User: The target is a rubrerythrin family protein from Bacillota.

Target sequence: MLSGGVKMFTDFNKFIMDLQTAINGESEAIEFYNKLLEIAPCEEARDFIRHIRDDEMKHYRMFTQLYISLCGRPPVVMEPQVRVTEFCRDVKKAVKDELEAAELYRSMLLSTTNMRIRDIMFETMTDEMEHATRLTFIYSMSDCHEPECETGTN

Starting nanobody, numbered sequentially: EVQLVESGGGLVQPGGSLRLSCAASGVTFSDYDVGWFRQAPGKGREFVATHTREGGRDRTNYADSVKGRFTISRDNAGNSVYLQMNSLRAEDTAVYYCLFWRFDAERPYLLTHYWGQGTQVTVSS

Backbone model:
């Protein structure tokens, strides 16, 4: 709530909705990376994926604690339904998902003046950008050579 | 069979102090994050203070409305968490609840949590 004329959030309800989206996404990411580890082609890939998964567990806990502080109740989180079957395709999907998460976390950071919340969003945003980089490196070293960009046809 | 019992509420004049306690049984208290929440008549439950472990570090966080007046603390050996409330105001009148929560080690999406039954704080002259 505002006191002394400083607005903490641009739109509190939107921030809470975004935070719930972030919590759900982190829960799904943890499961995704656990499964991706099972089909990773080498130990270097597994090391990177483990690092990413551990970061997602950190994010999940940070966001859940933030949600509890802001809403006065625990969030509701459903069991994730995640399928991982093809390493190259699923890593490429993960790159896109990490980049989208980084964009979401940046928008959340820019929507608040609370320094603790901004620090949380900065740490998690930059982690997601780092994850996209690690996943891109894994993609390039795993012989994922097939073109994925299609030309238009009529 | 996990039980959280709040105590220390009561009637106090503006500017007074109270110390709330929340005693836990049936759990290993040190495994949990803890917090205090309050609900005034006709309003939703709102955050007051939390004491959490983040990456092996203890952190406290306070609602802006209580910063500098309220202090959360915990006694892991005594399975208790406390809220010291100083410089009380009429707007602090509410039922105060403690909340304990932890993340499941094997299924991170699960959040085990327990609420206390509440203790009434009334600030009135």
């Amino acid at each position: 709530m505002l006191s002394g004329g400083v607005k903490m959030f641009t739109d509190f309800n939107k921030f809470i909705m975004d935070l719930q989206t972030a919590i759900n996404g982190e829960s799904e990411a943890i499961e995704f990376y656990n499964k991706l580890l099972e089909i990773a082609p080498c130990e270097e890939a597994r090391d990177f994926i483990r690092h990413i998964r551990d970061d997602e567990m950190k994010h999940y806990r940070m966001f859940t604690q933030l949600y509890i502080s802001l809403c006065g109740r625990p969030p509701v989180v459903m069991e994730p339904q995640v399928r991982v079957t093809e390493f190259c395709r699923d890593v490429k999907k993960a790159v896109k998902d990490e980049l989208e998460a980084a964009e979401l976390y940046r928008s959340m950071l820019l929507s608040t003046t609370n320094m603790r919340i901004r620090d949380i969003m900065f740490e998690t945003m930059t982690d997601e950008m780092e994850h996209a980089t690690r996943l891109t490196f894994i993609y390039s070293m795993s012989d994922c050579h097939e073109p994925e960009c299609e030309t238009g046809t009529n | 069979e996990v039980q959280l019992v709040e105590s220390g509420g009561g009637l106090v004049q503006p500017g007074g102090s109270l110390r709330l306690s929340c005693a836990a049984s049936g759990v290993t208290f040190s495994d949990y994050d803890v917090g205090w929440f309050r609900q005034a008549p006709g309003k939703g439950r709102e955050f007051v203070a939390t004491h959490t472990r983040e990456g092996g570090r203890d952190r406290t966080n306070y609602a802006d409305s209580v910063k500098g007046r309220f202090t959360i603390s915990r006694d892991n050996a005594g399975n208790s968490v406390y809220l010291q409330m100083n410089s009380l105001r009429a707007e602090d009148t509410a039922v105060y609840y403690c909340l304990f929560w932890r993340f499941d080690a094997e299924r991170p999406y699960l959040l085990t949590h327990y609420w206390g039954q509440g203790t009434q704080v009334t600030v009135s002259s």

Advisor: All structures and outcomes here are computed, from predictions assessed at the binding interface, rather than measured.

User: The first step is Tyr109→Arg in the binder's CDR3. The tyrosine lies against target Glu79 and Pro80, and its backbone hydrogen-bonds to Tyr60. Which way would binding move?

Advisor: Sharply downward, most likely. No reliable pose emerges. Despite the nearby glutamate, a positive charge is apparently no replacement for the ring's packing.

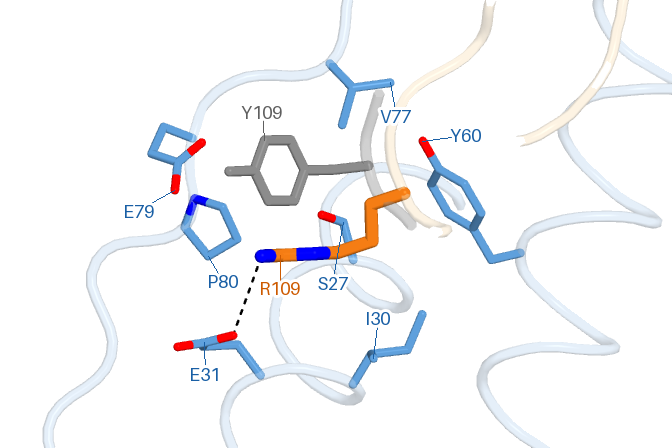
Tyr109→Arg, with the old side chain gray, the new one orange, and target residues including Tyr60, Glu79 and Pro80 blue. Dashes in these pictures mark polar contacts in a single prediction; the discussion ignores those that don't recur across predictions.

User: Are Asp33→Glu, Pro108→Leu and Tyr109→Ser tolerated together in the starting design? Asp33 in CDR1 hydrogen-bonds to target Gln65, and Pro108, beside that tyrosine, touches target Ile30.

Advisor: No, predicted affinity is lost. Glu33 has no stable partner, while Leu108 meets target Met57. Ser109 touches target Ser27 and Pro80, with backbone hydrogen bonds to Ser27 and Tyr60. Losing the ring may contribute, but the three effects cannot be separated.

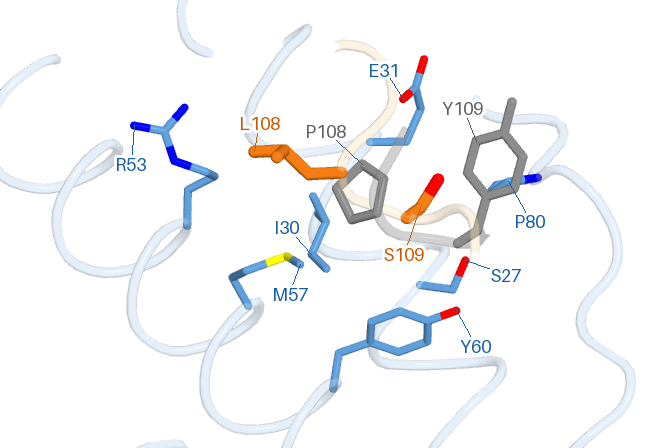
Tyr109→Ser and Pro108→Leu near target Ser27, Ile30, Met57 and Tyr60.

User: Would ordering Glu54→Lys, Leu99→Ile and Tyr109→Arg together give me a better binder? Glu54 in CDR2 grazes target Gln65, and Leu99 in CDR3 rests on target Pro74.

Advisor: No, a far worse one is predicted, with no dependable pose. Arg109 did as badly alone, so this says little about the other two substitutions.

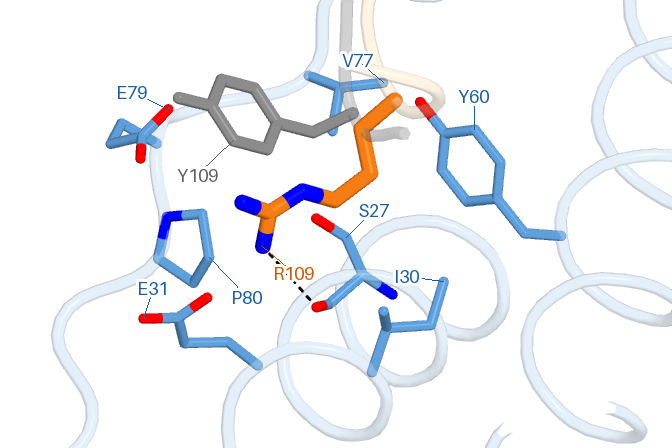
Tyr109→Arg amid target Tyr60, Val77, Glu79 and Pro80.

User: Leu111 in CDR3 contacts target Thr64 and Pro74. True or false: Leu111→Ile changes binding very little.

Advisor: False; predicted binding improves, and this becomes the template, the design to build on. Ile111 contacts target Pro75, and binder Tyr109 reaches target Val77 while losing its backbone hydrogen bond. A compact side chain branched near the backbone may seat CDR3 better against this proline-rich loop.

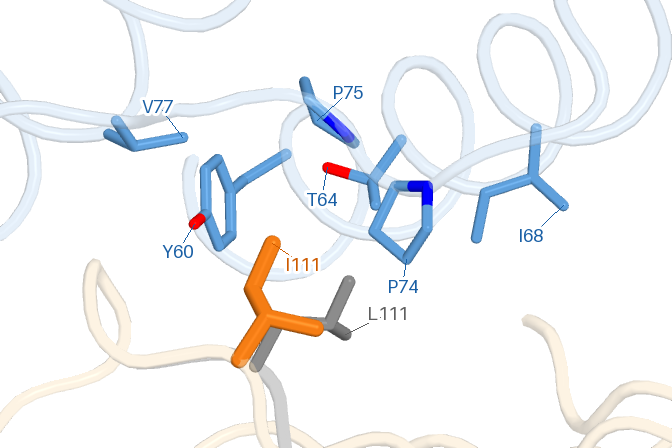
Leu111→Ile beside target Thr64, Pro74 and Pro75.

User: Thr52 in CDR2 touches and hydrogen-bonds to target Gln65. Should Thr52→Phe be considered a downgrade?

Advisor: No, a predicted upgrade, and it joins the template. Phe52 lies against Gln65 without the hydrogen bond, and binder Glu54 now meets target Lys58 and Met62. Broader packing along this helix probably outweighs the lost bond.

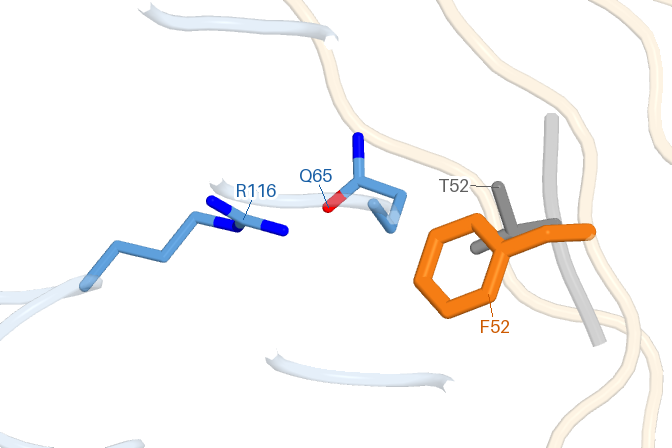
Thr52→Phe with target Gln65 and Arg116.

User: His113 in CDR3 sits against target Pro74. Is the His113→Phe variant a poorer binder than the template?

Advisor: Yes, it is modelled as poorer, so the template stands. Phe113 still touches Pro74, while binder Glu54 loses target Lys58. These contacts do not clearly explain the decline.

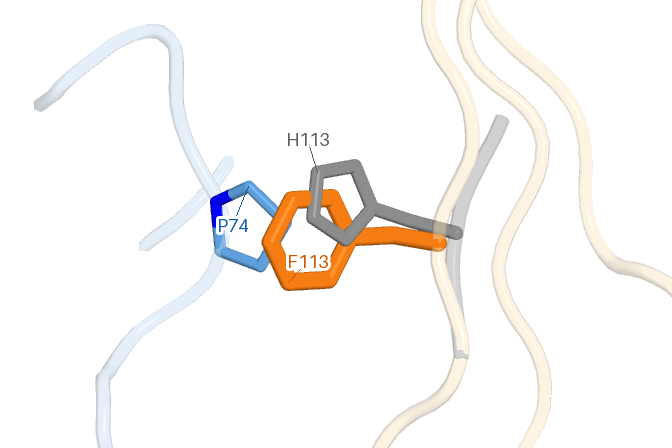
His113→Phe next to target Pro74.

User: Suppose the template acquires Leu99→Tyr, Thr112→Leu and His113→Phe together. Leu99 now only brushes target Ile68, Thr112 has no consistent contact, and His113 meets target Pro74. Where would binding go?

Advisor: Upward, most likely, and all three are kept. Tyr99 presses on Ile68, Phe113 spans Ile68 and Pro74, and Leu112 still has no regular partner. Binder Trp101 gains target Thr64 and Gln65, and binder Arg45 hydrogen-bonds to the backbone of target Gly72, although two hydrogen bonds elsewhere disappear. The rings may jointly enclose Ile68, but no single substitution can take the credit.

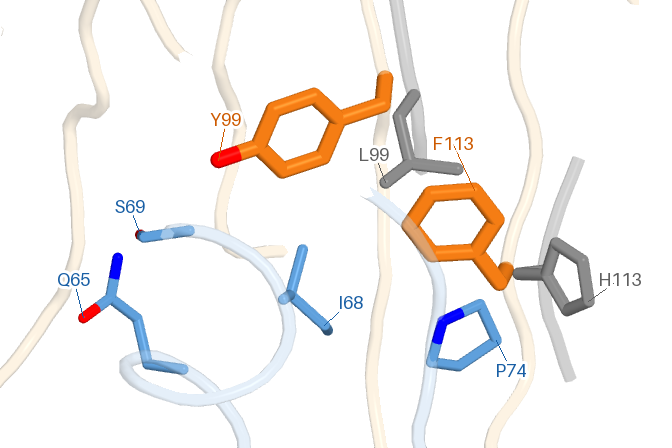
His113→Phe and Leu99→Tyr around target Ile68 and Pro74.

User: Can Thr50→Ser, Arg53→Val and Tyr99→Glu be combined without losing affinity? In CDR2, Thr50 skims target Gln65 and Ser69, and Arg53 skims target Arg61; Tyr99 covers target Ile68.

Advisor: No, expected affinity falls steeply, and no convincing pose forms. A charge beside hydrophobic Ile68 is a plausible cause, though the CDR2 substitutions may share the blame.

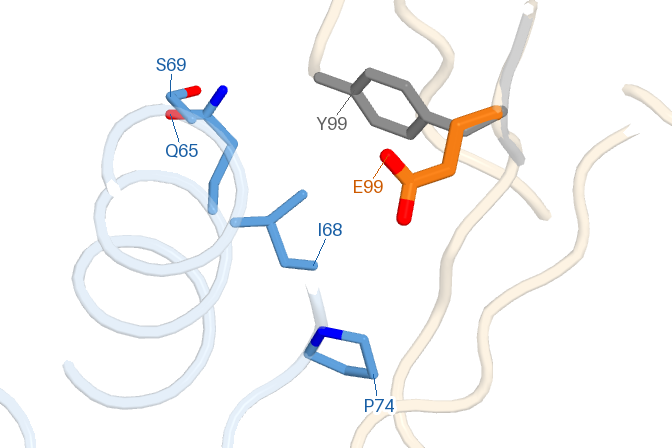
Tyr99→Glu, overlaid on the earlier design's pose, near target Gln65, Ile68 and Pro74.

User: Binder Ile111 rests on target Pro74 and Pro75. Would ordering Ile111→Tyr get me a better binder?

Advisor: No, a much worse one, by prediction. Tyr111 keeps both prolines, adds target Val77 and hydrogen-bonds to the Pro75 backbone, but binder Phe103 loses target Thr64. The bulky ring may disturb the rest of CDR3 despite its own extra contacts.

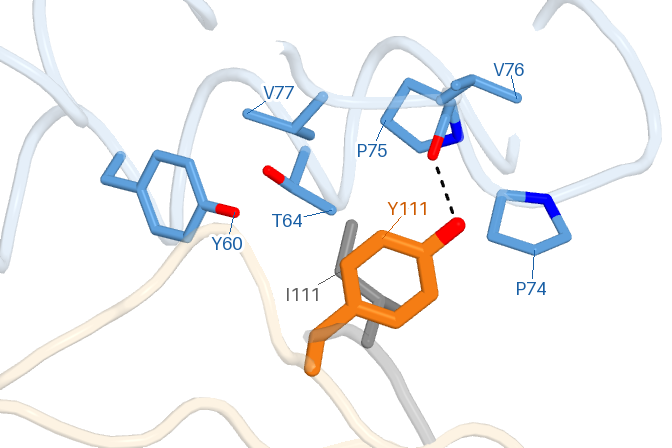
Ile111→Tyr alongside target Pro74, Pro75 and Val77.

User: Binder Phe113 bridges target Ile68 and Pro74. True or false: Phe113→Leu makes little difference.

Advisor: True, as computed. Leucine reaches both residues, suggesting that a hydrophobic side chain suffices in this setting without being aromatic. The template keeps Phe113.

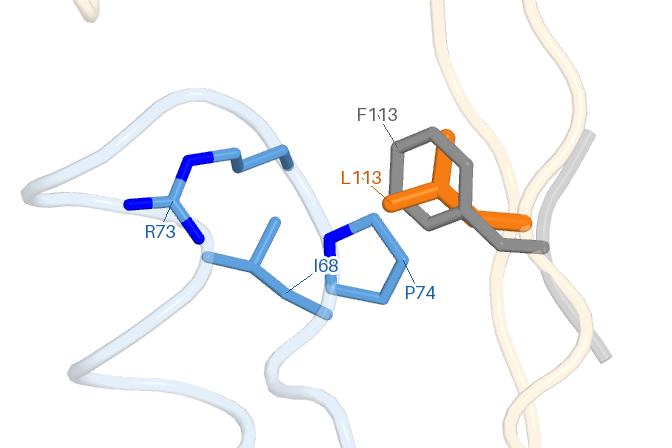
Phe113→Leu with target Ile68, Arg73 and Pro74.

User: Should I regard Tyr99→Thr, replacing the ring against target Ile68, as a downgrade?

Advisor: Yes, a large predicted downgrade. Thr99 makes no lasting contact, binder Arg45 loses its hydrogen bond to target Gly72, and binder Trp101 leaves target Thr64. Threonine is probably too short to reach Ile68, which points to Tyr99 as an important part of this template.

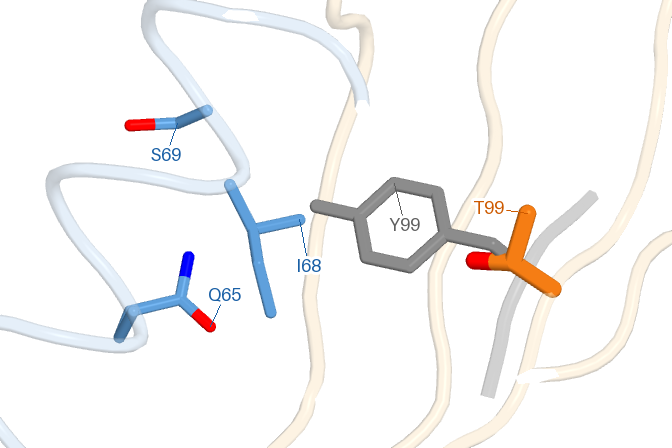
Tyr99→Thr facing target Gln65, Ile68 and Ser69.

User: Binder Arg53 makes only glancing contact with target Arg61. Is the Arg53→Gly variant a poorer binder?

Advisor: No, it is predicted to be equivalent. Gly53 forms a backbone hydrogen bond to that arginine, and the deleted side chain seems to contribute little. The template is unchanged.

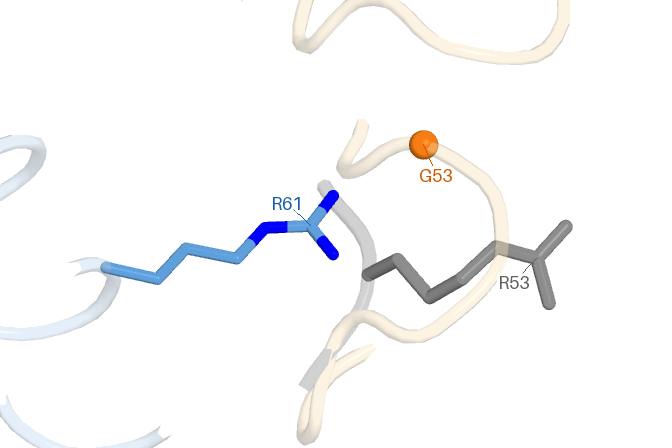
Arg53→Gly near target Arg61, with the old binder overlaid on the new pose.

User: If Ile111→Val trims the side chain lying on target Pro74 and Pro75, where does binding move?

Advisor: Probably nowhere; the prediction is flat, and Ile111 stays. Val111 retains only Pro74, and the backbone hydrogen bond to target Tyr60 passes from binder Pro108 to Tyr109. Valine shares isoleucine's beta branching, which may matter more than reaching Pro75.

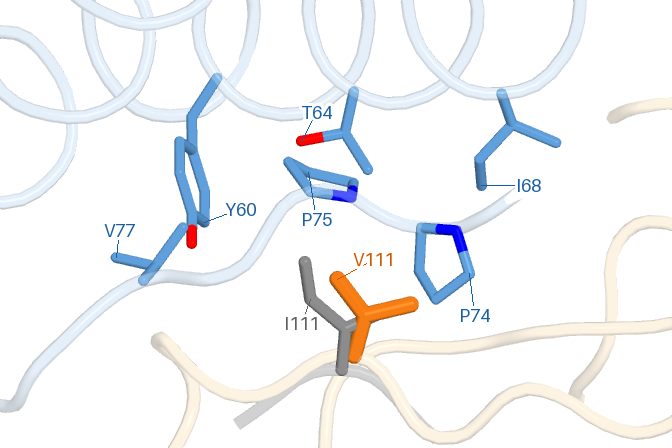
Ile111→Val near target Tyr60, Pro74 and Pro75.

User: Is Ile111→Pro tolerated against those same two target prolines?

Advisor: No, modelled affinity drops heavily. Pro111 leaves both and merely grazes target Tyr60, while binder Phe103 loses target Thor64. Proline's constrained backbone probably reshapes CDR3.

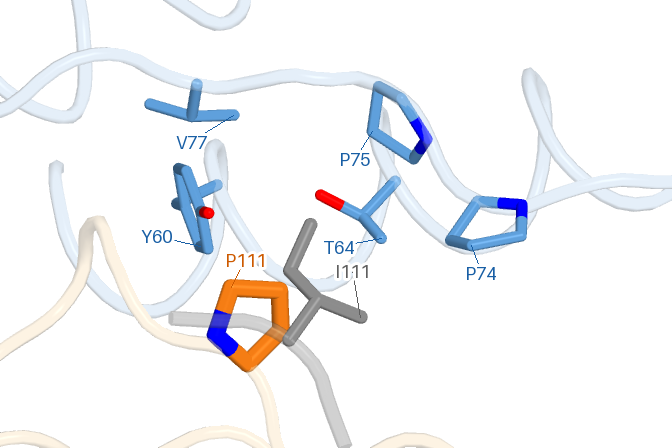
Ile111→Pro with target Tyr60, Thr64, Pro74 and Pro75.

User: Binder Tyr109 now lies along target Val77, Met78, Glu79 and Pro80. Would ordering Tyr109→Gly improve on the template?

Advisor: No, expect a far worse binder. Gly109 makes a backbone hydrogen bond to target Tyr60 but none of that packing. The missing ring, perhaps with added flexibility, is the likely cost.

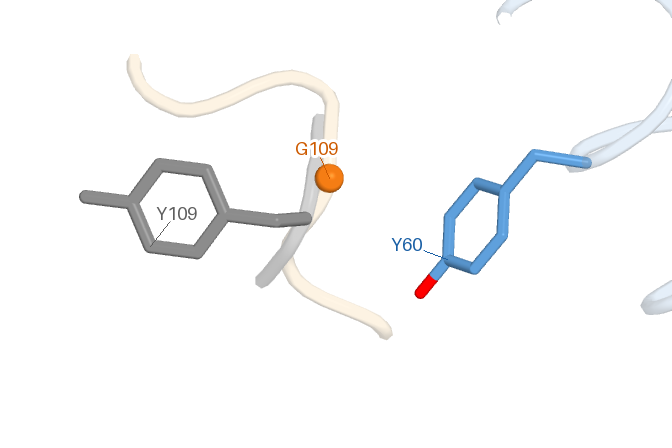
Tyr109→Gly near target Tyr60, with the old binder superimposed on the new pose.

User: Which design is best overall?

Advisor: The template carrying Thr52→Phe, Leu99→Tyr, Leu111→Ile, Thr112→Leu and His113→Phe. It is predicted to bind far better than the starting nanobody, with a confidently modelled interface.

Its sequence: EVQLVESGGGLVQPGGSLRLSCAASGVTFSDYDVGWFRQAPGKGREFVATHFREGGRDRTNYADSVKGRFTISRDNAGNSVYLQMNSLRAEDTAVYYCYFWRFDAERPYLILFYWGQGTQVTVSS

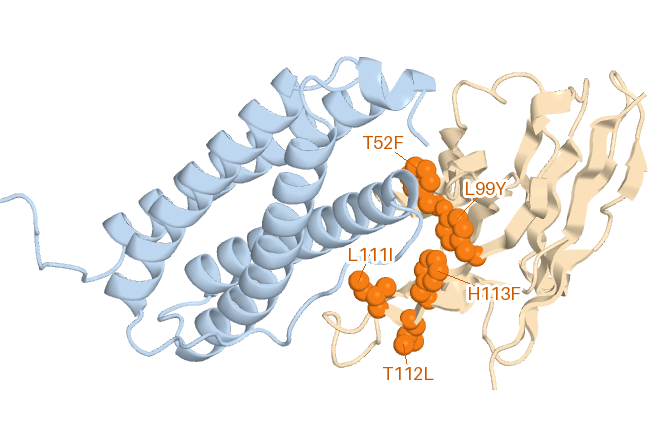
The whole final complex, with the target pale blue, the binder pale orange and the substituted side chains as orange spheres.

User: What does this target want from a binder?

Advisor: The predictions favor hydrophobic and aromatic packing along the target helix from Tyr60 to Ser69 and the following loop through Pro80. On the helix, they favor rings at binder position 52, against Gln65, and position 99, against Ile68. Binder Trp101, Phe103 and framework Phe37 and Phe47 also cover this helix, though no substitution tests them.

On the loop, they favor tyrosine at binder position 109 and a compact, beta-branched isoleucine or valine at 111. Phenylalanine and leucine serve about equally at 113 alongside Tyr99 and Leu112, but without those two, phenylalanine fares worse than histidine.

They disfavor small or charged replacements for Tyr109, shortening Tyr99 and probably charging it, and tyrosine or proline at 111. Extra contacts or hydrogen bonds alone do not ensure better predicted binding; the fit of CDR3 as a whole appears to matter more.